Single swaps in a minibinder against a GntR family regulator

The target was a GntR family transcriptional regulator from Intestinibaculum porci.

Target sequence: MFQLDPQSKASIYEQVVDYMKKLMIMQVLKADDKLPSVREFSKAIMVNPNTVSKAYKELERQGFTYTISGKGTFVAKREMTRDPKQVETLLTRIYEGYKELRYLGYGQDEALEIMDDFIKRRDAHDSH

Starting binder, 90 residues: MSRAEIGRREAEEFGLGKLTREETIKAFKNFKKFYARTVERAKKKPGWRAIMEFAMNLIYAFLDEYKDEDEEIREMFEELERLEEELKKQ

Here is the predicted structure of the unmutated complex.
Amino acid sequence: MFQLDPQSKASIYEQVVDYMKKLMIMQVLKADDKLPSVREFSKAIMVNPNTVSKAYKELERQGFTYTISGKGTFVAKREMTRDPKQVETLLTRIYEGYKELRYLGYGQDEALEIMDDFIKRRDAHDSH
Amino acid sequence: MSRAEIGRREAEEFGLGKLTREETIKAFKNFKKFYARTVERAKKKPGWRAIMEFAMNLIYAFLDEYKDEDEEIREMFEELERLEEELKKQ
């Protein structure tokens, strides 16, 4: 089986999923916030309702949202999804970036300070 | 950068193509229904505000395509500006 191009541009479905996840990760959409209905959101941004529905189902499958029958879809609490294996994978990726800073000549404390400052600056920017 | 310019960039990121004149009018009418139902939440909740502004920027971009050549659409663009001003009131 031949592998297809792994750099293919994300579909509209994936873009909706990624957009909503970004809002939740940055806590612009907070736990227990209600999302717009599929119908409302699809009409507002002129995207096929089936595409939005698929995106909402994927968000729920990934644990980012939950559904209350008759009331709608809501943002899930993030602490309930702290899978140790996922955390370790993310920390490994962060560590690789830290090692590259060290290779550029930054000392350990220097590299950590730069990373902290970068994160604080990004969090302030993304929250607005 | 204008909201229309921001909306064009958003549309490109989402892979949204150009709308016809008729589709643009329909999109604005659908947006007004969404706005009316949600504006009070959007004033109070940052998540709803972000979603509202994203949708509004798209509508700005769609209307901007025709506003210089179509009087009805120019009036819709001006109405959208009034809705934006109302959203900013606290």
């Amino acid at each position: 089986m031949f592998q297809l191009d792994p750099q293919s541009k994300a579909s509209i479905y994936e873009q909706v999923v990624d957009y909503m996840k970004k809002l939740m990760i940055m806590q612009v959409l907070k736990a227990d916030d209600k999302l717009p209905s599929v119908r409302e959101f699809s009409k507002a941004i002129m995207v096929n309702p089936n595409t939005v529905s698929k995106a909402y189902k994927e968000l729920e499958r990934q644990g980012f949202t939950y559904t209350i029958s008759g009331k709608g879809t809501f943002v899930a609490k993030r602490e309930m999804t702290r899978d140790p294996k996922q955390v370790e994978t993310l920390l490994t990726r962060i560590y690789e970036g830290y090692k590259e800073l060290r290779y550029l000549g930054y000392g350990q404390d220097e590299a950590l300070e730069i990373m902290d400052d970068f994160i604080k600056r990004r969090d302030a920017h993304d929250s607005h | 950068m204008s909201r229309a310019e921001i909306g064009r960039r958003e549309a490109e990121e989402f892979g949204l193509g150009k709308l016809t004149r008729e589709e643009t009018i329909k999109a604005f009418k659908n947006f007004k229904k969404f706005y009316a139902r949600t504006v009070e939440r959007a004033k109070k909740k940052p998540g709803w505000r972000a979603i509202m502004e994203f949708a509004m920027n798209l509508i700005y971009a769609f209307l901007d395509e025709y506003k210089d050549e179509d009087e009805e659409i120019r009036e819709m663009f001006e109405e959208l500006e009034r809705l934006e001003e109302e959203l900013k009131k606290q």

All structures and binding effects described here were computed, and none was measured.

The first mutant, F14Y, changed Phe14 in the binder's first helix, which rested against the target's Gln15, Val16 and Tyr19. With F14Y in place, the binder was predicted to underperform the parent, meaning the best design so far. It could not be placed reliably on the target. The added hydroxyl may have been hard to bury in this largely nonpolar patch.

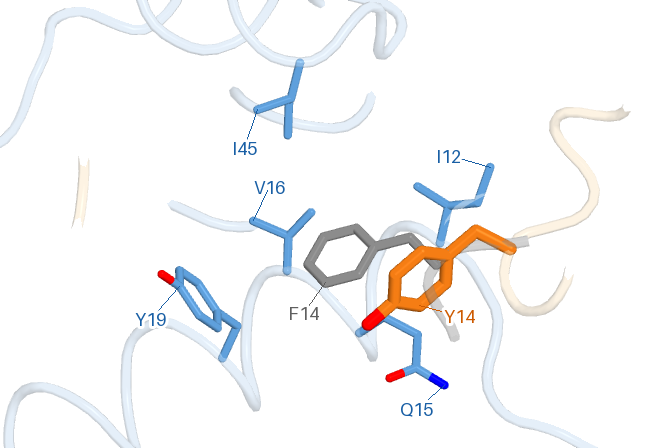
F14Y laid onto the parent's pose near target Gln15, Val16 and Tyr19, with the old side chain gray, the new one orange and target residues blue. Dashes in these pictures mark polar contacts in a single prediction; the discussion ignores those that don't recur across predictions.

I51L altered Ile51 in the binder's third helix, which touched the target's Pro36 and Phe41. The short version was likely worse binding, with no dependable bound arrangement. Leucine matches isoleucine in size but branches farther from the backbone, so shape probably mattered as well as hydrophobicity.

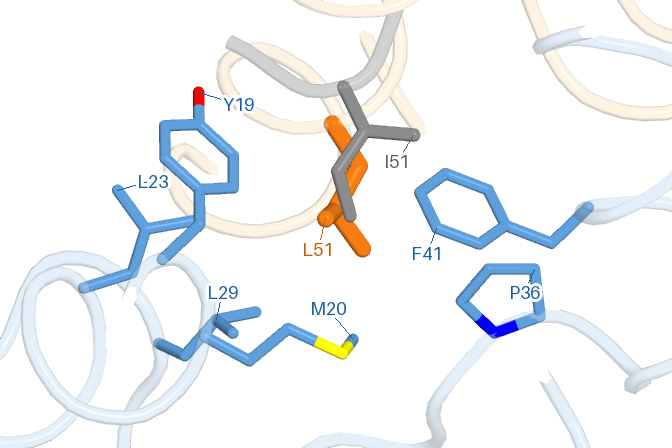
I51L with target Leu23, Pro36, Phe41 and nearby residues.

A55I enlarged Ala55, one turn along the same helix, which only grazed the target's Ala44 and Ile45. The swap was expected to weaken binding. The position of the binder became uncertain, perhaps because isoleucine needed more room than this design offered.

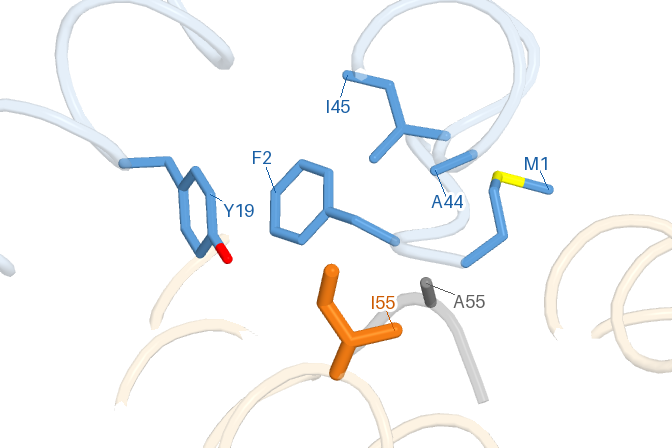
A55I with target Tyr19, Ala44 and Ile45.

F54G removed the ring of Phe54, also in the third helix, from its place against the target's Tyr19 and Ile45. By the model's reckoning, the mutant was a weaker binder than the parent, and it did not dock convincingly. Glycine offers no side chain to bury and tends to loosen helices, either of which could explain the loss.

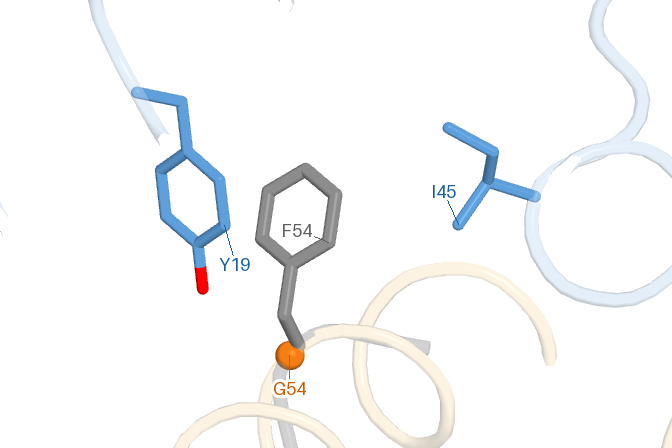
F54G laid onto the parent's pose, with target Tyr19 and Ile45.

G47A added a methyl group to Gly47, near the start of the third helix, whose backbone was hydrogen bonded to that of the target's Val28. In this model, the swap left the binder worse at binding the target. No trustworthy complex emerged. Where two backbones approach so closely, even a methyl group may get in the way.

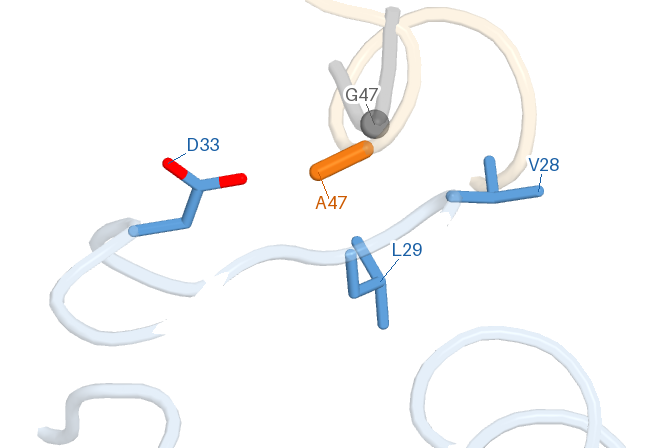
G47A with target Val28, Leu29 and Asp33.

F14I put a branched aliphatic side chain in place of the ring that met the target's Gln15, Val16 and Tyr19. The mutant was predicted to bind less well, and its placement was unreliable. Taken with F14Y, this suggested that the patch suited a flat ring with no polar tip.

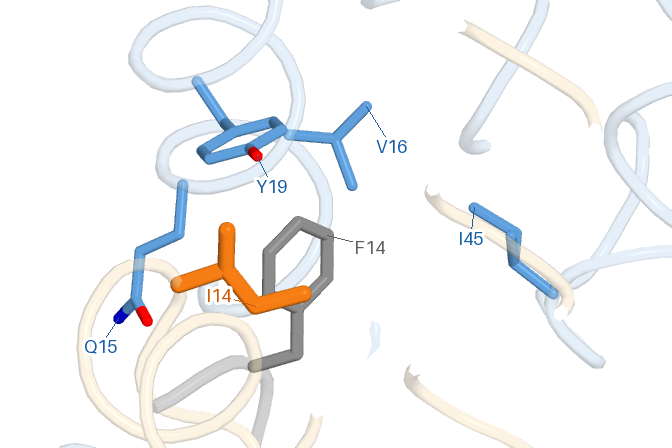
F14I with target Gln15, Val16, Tyr19 and Ile45.

F34Q replaced Phe34 in the binder's second helix, which lay against the target's Glu40 and Ala44. With F34Q in place, the binder appeared in the model to fall short of the parent, and it found no well-defined position. The ring had probably covered Ala44 and the nonpolar stem of Glu40 better than a polar amide could.

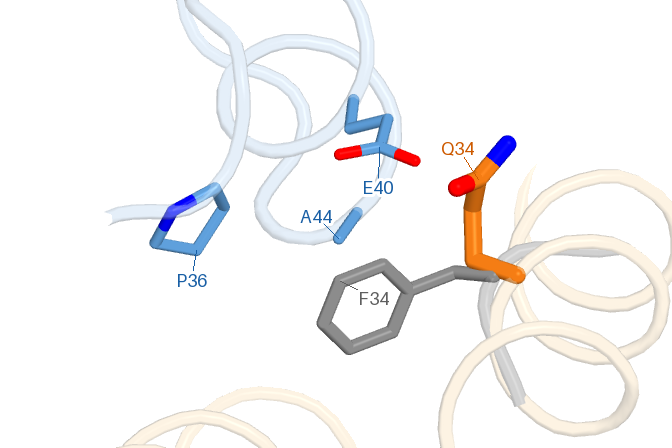
F34Q laid onto the parent's pose, with target Pro36, Glu40 and Ala44.

E12D shortened Glu12 in the first helix, which had no lasting contact with the target. In brief, the prediction was worse binding, again without a credible complex. The contacts did not explain this, although aspartate is less favorable in a helix than glutamate.

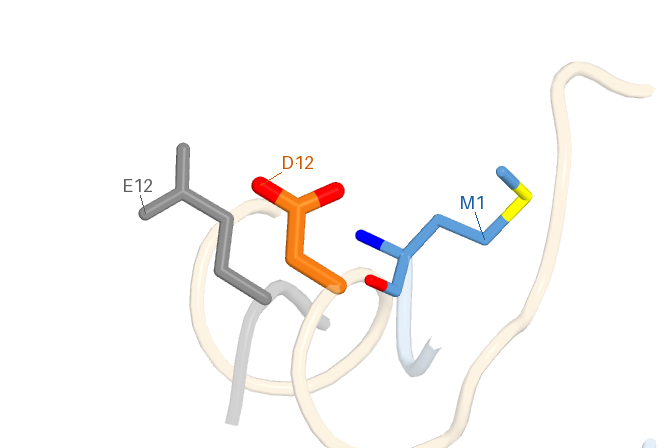
E12D with target Met1.

P46M changed Pro46 at the start of the third helix, where it brushed the target's Val28. The swap was expected to weaken binding, and it left the docking in doubt. Proline often suits the first turn of a helix, and its rigidity may have helped position the binder's neighboring Gly47 and Trp48.

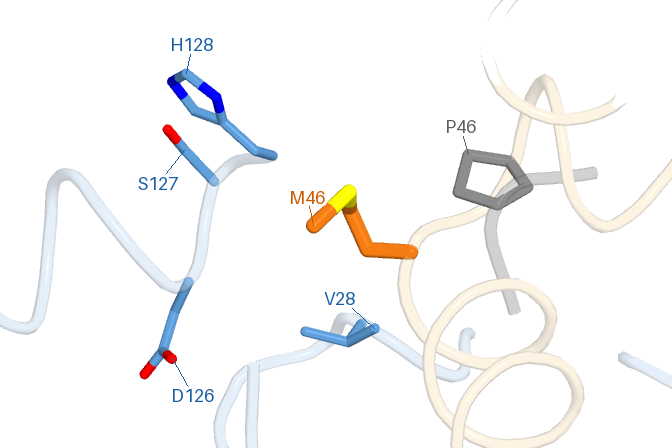
P46M with target Val28, Asp126, Ser127 and His128.

F54Y added a hydroxyl to the ring that contacted the target's Tyr19 and Ile45. By the model's reckoning, this mutant was a weaker binder than the parent, with no secure placement. Since glycine had also fared worse, the site seemed to prefer a large, wholly nonpolar side chain. However, every swap so far had blurred the docking, so the starting interface may simply have been marginal.

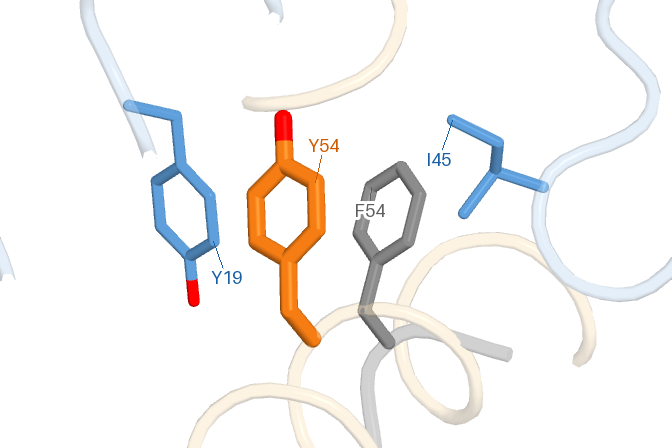
F54Y with target Tyr19 and Ile45.

F62R put a charged side chain in place of Phe62, farther along the third helix, which made only glancing contact with the target's Met46. In this model, the swap left the binder far better at binding the target, and the mutant became the parent. Arg62 had no persistent target contact, but the binder's Ile51 gained one with the target's Leu23. The benefit was therefore probably indirect: replacing a little-used hydrophobic ring with a water-friendly group may have let the helix seat better.

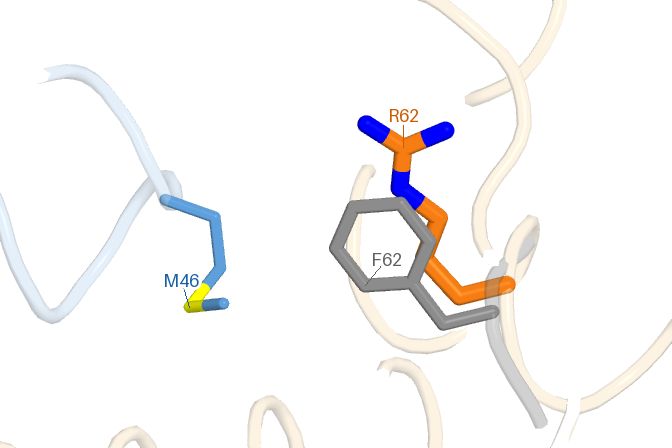
F62R with target Met46.

F14M, made in this new parent, exchanged the ring lying on the target's Gln15, Val16 and Tyr19 for a flexible chain. The mutant was predicted to bind far worse, and it could no longer be docked with any certainty. Methionine is hydrophobic, but it presumably could not reproduce the broad, rigid face of phenylalanine.

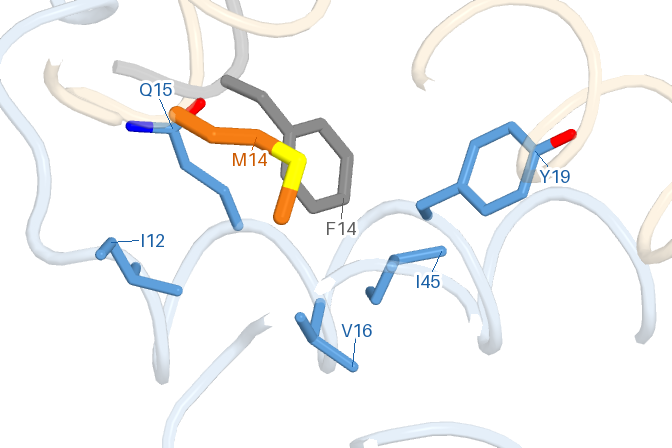
F14M with target Ile12, Gln15, Val16 and Tyr19.

L16N changed Leu16, in the loop after the binder's first helix, which leaned on the target's Ile12. With L16N in place, the binder was predicted to underperform the parent. Asn16 met the target's Ser11 instead, and the binder shifted. Its Leu19 and Lys26 gained contact with the target's Met46, and its Ala50 with Leu23. Meanwhile, its Glu13 lost a backbone hydrogen bond to Gln15, and its Phe14 left Gln15 and Val16. The leucine had probably anchored this end of the interface, and the new contacts did not seem to compensate.

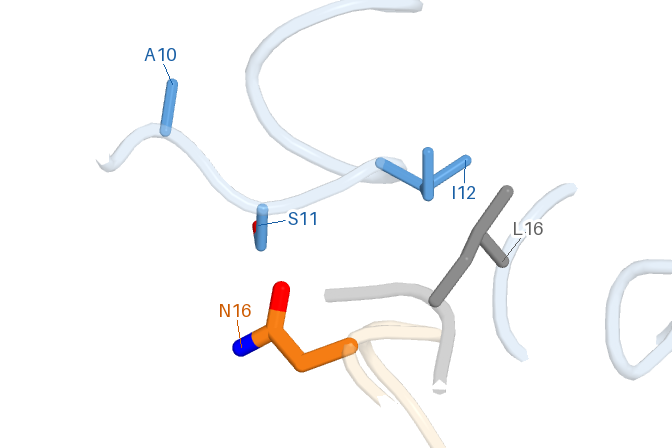
L16N with target Ala10, Ser11 and Ile12, the old binder laid onto the new pose.

A55V enlarged Ala55, which in the current parent sat against the target's Ala44. The short version was likely better binding, and the mutant became the parent, carrying A55V/F62R. Val55 kept the Ala44 contact. Elsewhere, the binder's Lys45 gained a salt bridge with the target's Asp33, while its Phe54 lost contact with Ile45. Valine may have filled a space too small for isoleucine, although A55I had been tried without Arg62, so size was not the only difference.

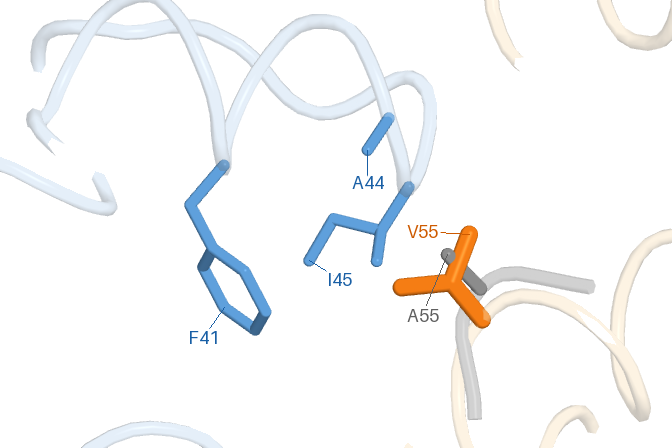
A55V with target Phe41, Ala44 and Ile45.

I6R placed a charge at Ile6 in the first helix, which did not regularly touch the target. The swap was expected to weaken binding. Arg6 made no regular contact either, so the interface offered no explanation. The isoleucine may have supported the binder's own fold.

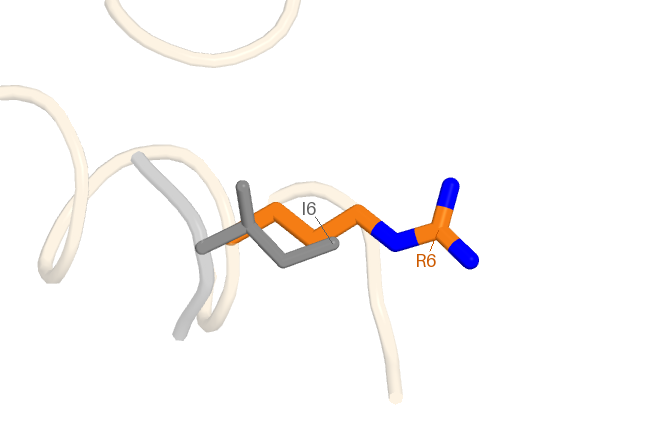
I6R, with no target residue close enough to be drawn.

F77W enlarged Phe77 in the binder's fourth helix, which lay clear of the target. By the model's reckoning, the mutant was about as good a binder as the parent, and the swap was not kept. Trp77 also stayed clear, and the binder apparently accommodated the larger ring.

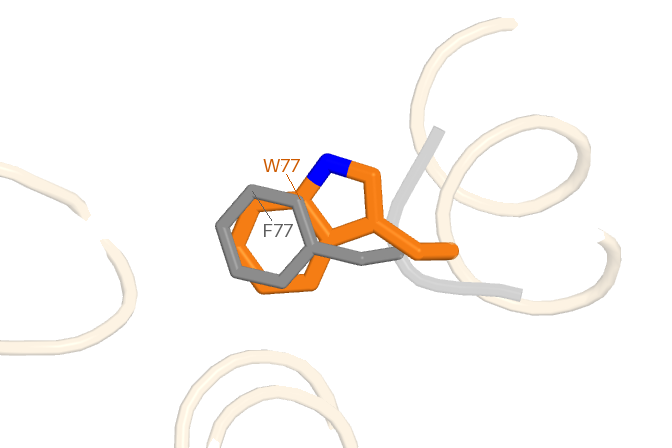
F77W, with no target residue near enough to be shown.

F14V put a small branched side chain in place of the ring touching the target's Gln15, Val16 and Tyr19. In this model, the swap left the binder far worse at binding the target, with no believable bound position. Valine probably covered too little of the patch and, like isoleucine and methionine, lacked a flat aromatic face.

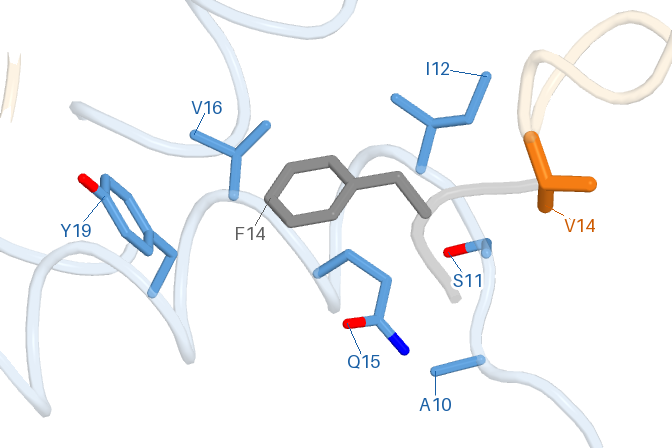
F14V laid onto the parent's pose, with target Ile12, Gln15, Val16 and Tyr19.

The best design was thus A55V/F62R, which had a confidently modelled interface and was predicted to bind far better than the starting binder.

Final sequence: MSRAEIGRREAEEFGLGKLTREETIKAFKNFKKFYARTVERAKKKPGWRAIMEFVMNLIYARLDEYKDEDEEIREMFEELERLEEELKKQ

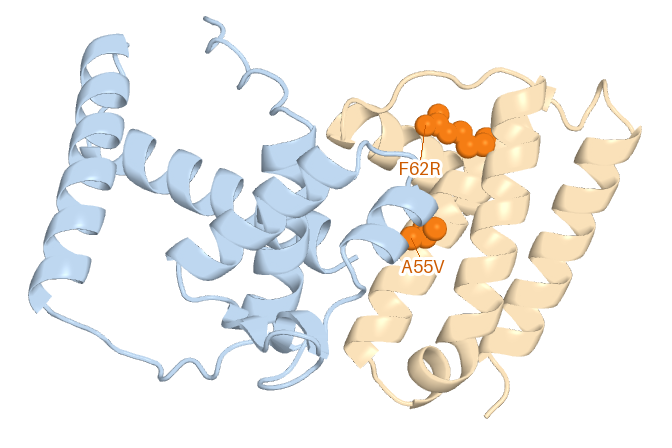
The final complex, with the target pale blue, the binder pale orange and the side chains that differ from the start as orange spheres.

Overall, the predictions favored closely fitted nonpolar side chains on this target, led by the binder's third helix. There, Ile51 lay among the target's Met20, Leu23, Leu29, Pro36 and Phe41, Phe54 met Tyr19, and Val55 met Ala44. Gly47 allowed a backbone hydrogen bond with Val28, and Pro46 beside it was better left in place. Outside that helix, the target favored phenylalanine at binder position 14 against Gln15, Val16 and Tyr19, leucine at 16 against Ile12, and phenylalanine at 34 against Glu40 and Ala44. At position 62, arginine was much preferred to an aromatic ring.

Other contacts in the final model were never tested by a swap. The binder's Trp48 lay along the target's Lys34, Leu35 and Pro36 and hydrogen bonded to the Lys34 backbone, while its Leu58 touched Ile45 and its Ala27 touched Met46. Its Arg37 and Lys45 formed salt bridges with the target's Glu40 and Asp33, respectively.

The predictions argued against hydroxyls on the binder's rings at 14 and 54, aliphatic replacements at 14, glycine at 54, and polar amides at 16 and 34. They also disfavored leucine at 51, even a small side chain at 47 and, in the starting design at least, isoleucine at 55. Finally, they favored keeping Ile6 and Glu12, a reminder that a residue with no evident target contact in the parent was not necessarily free to change.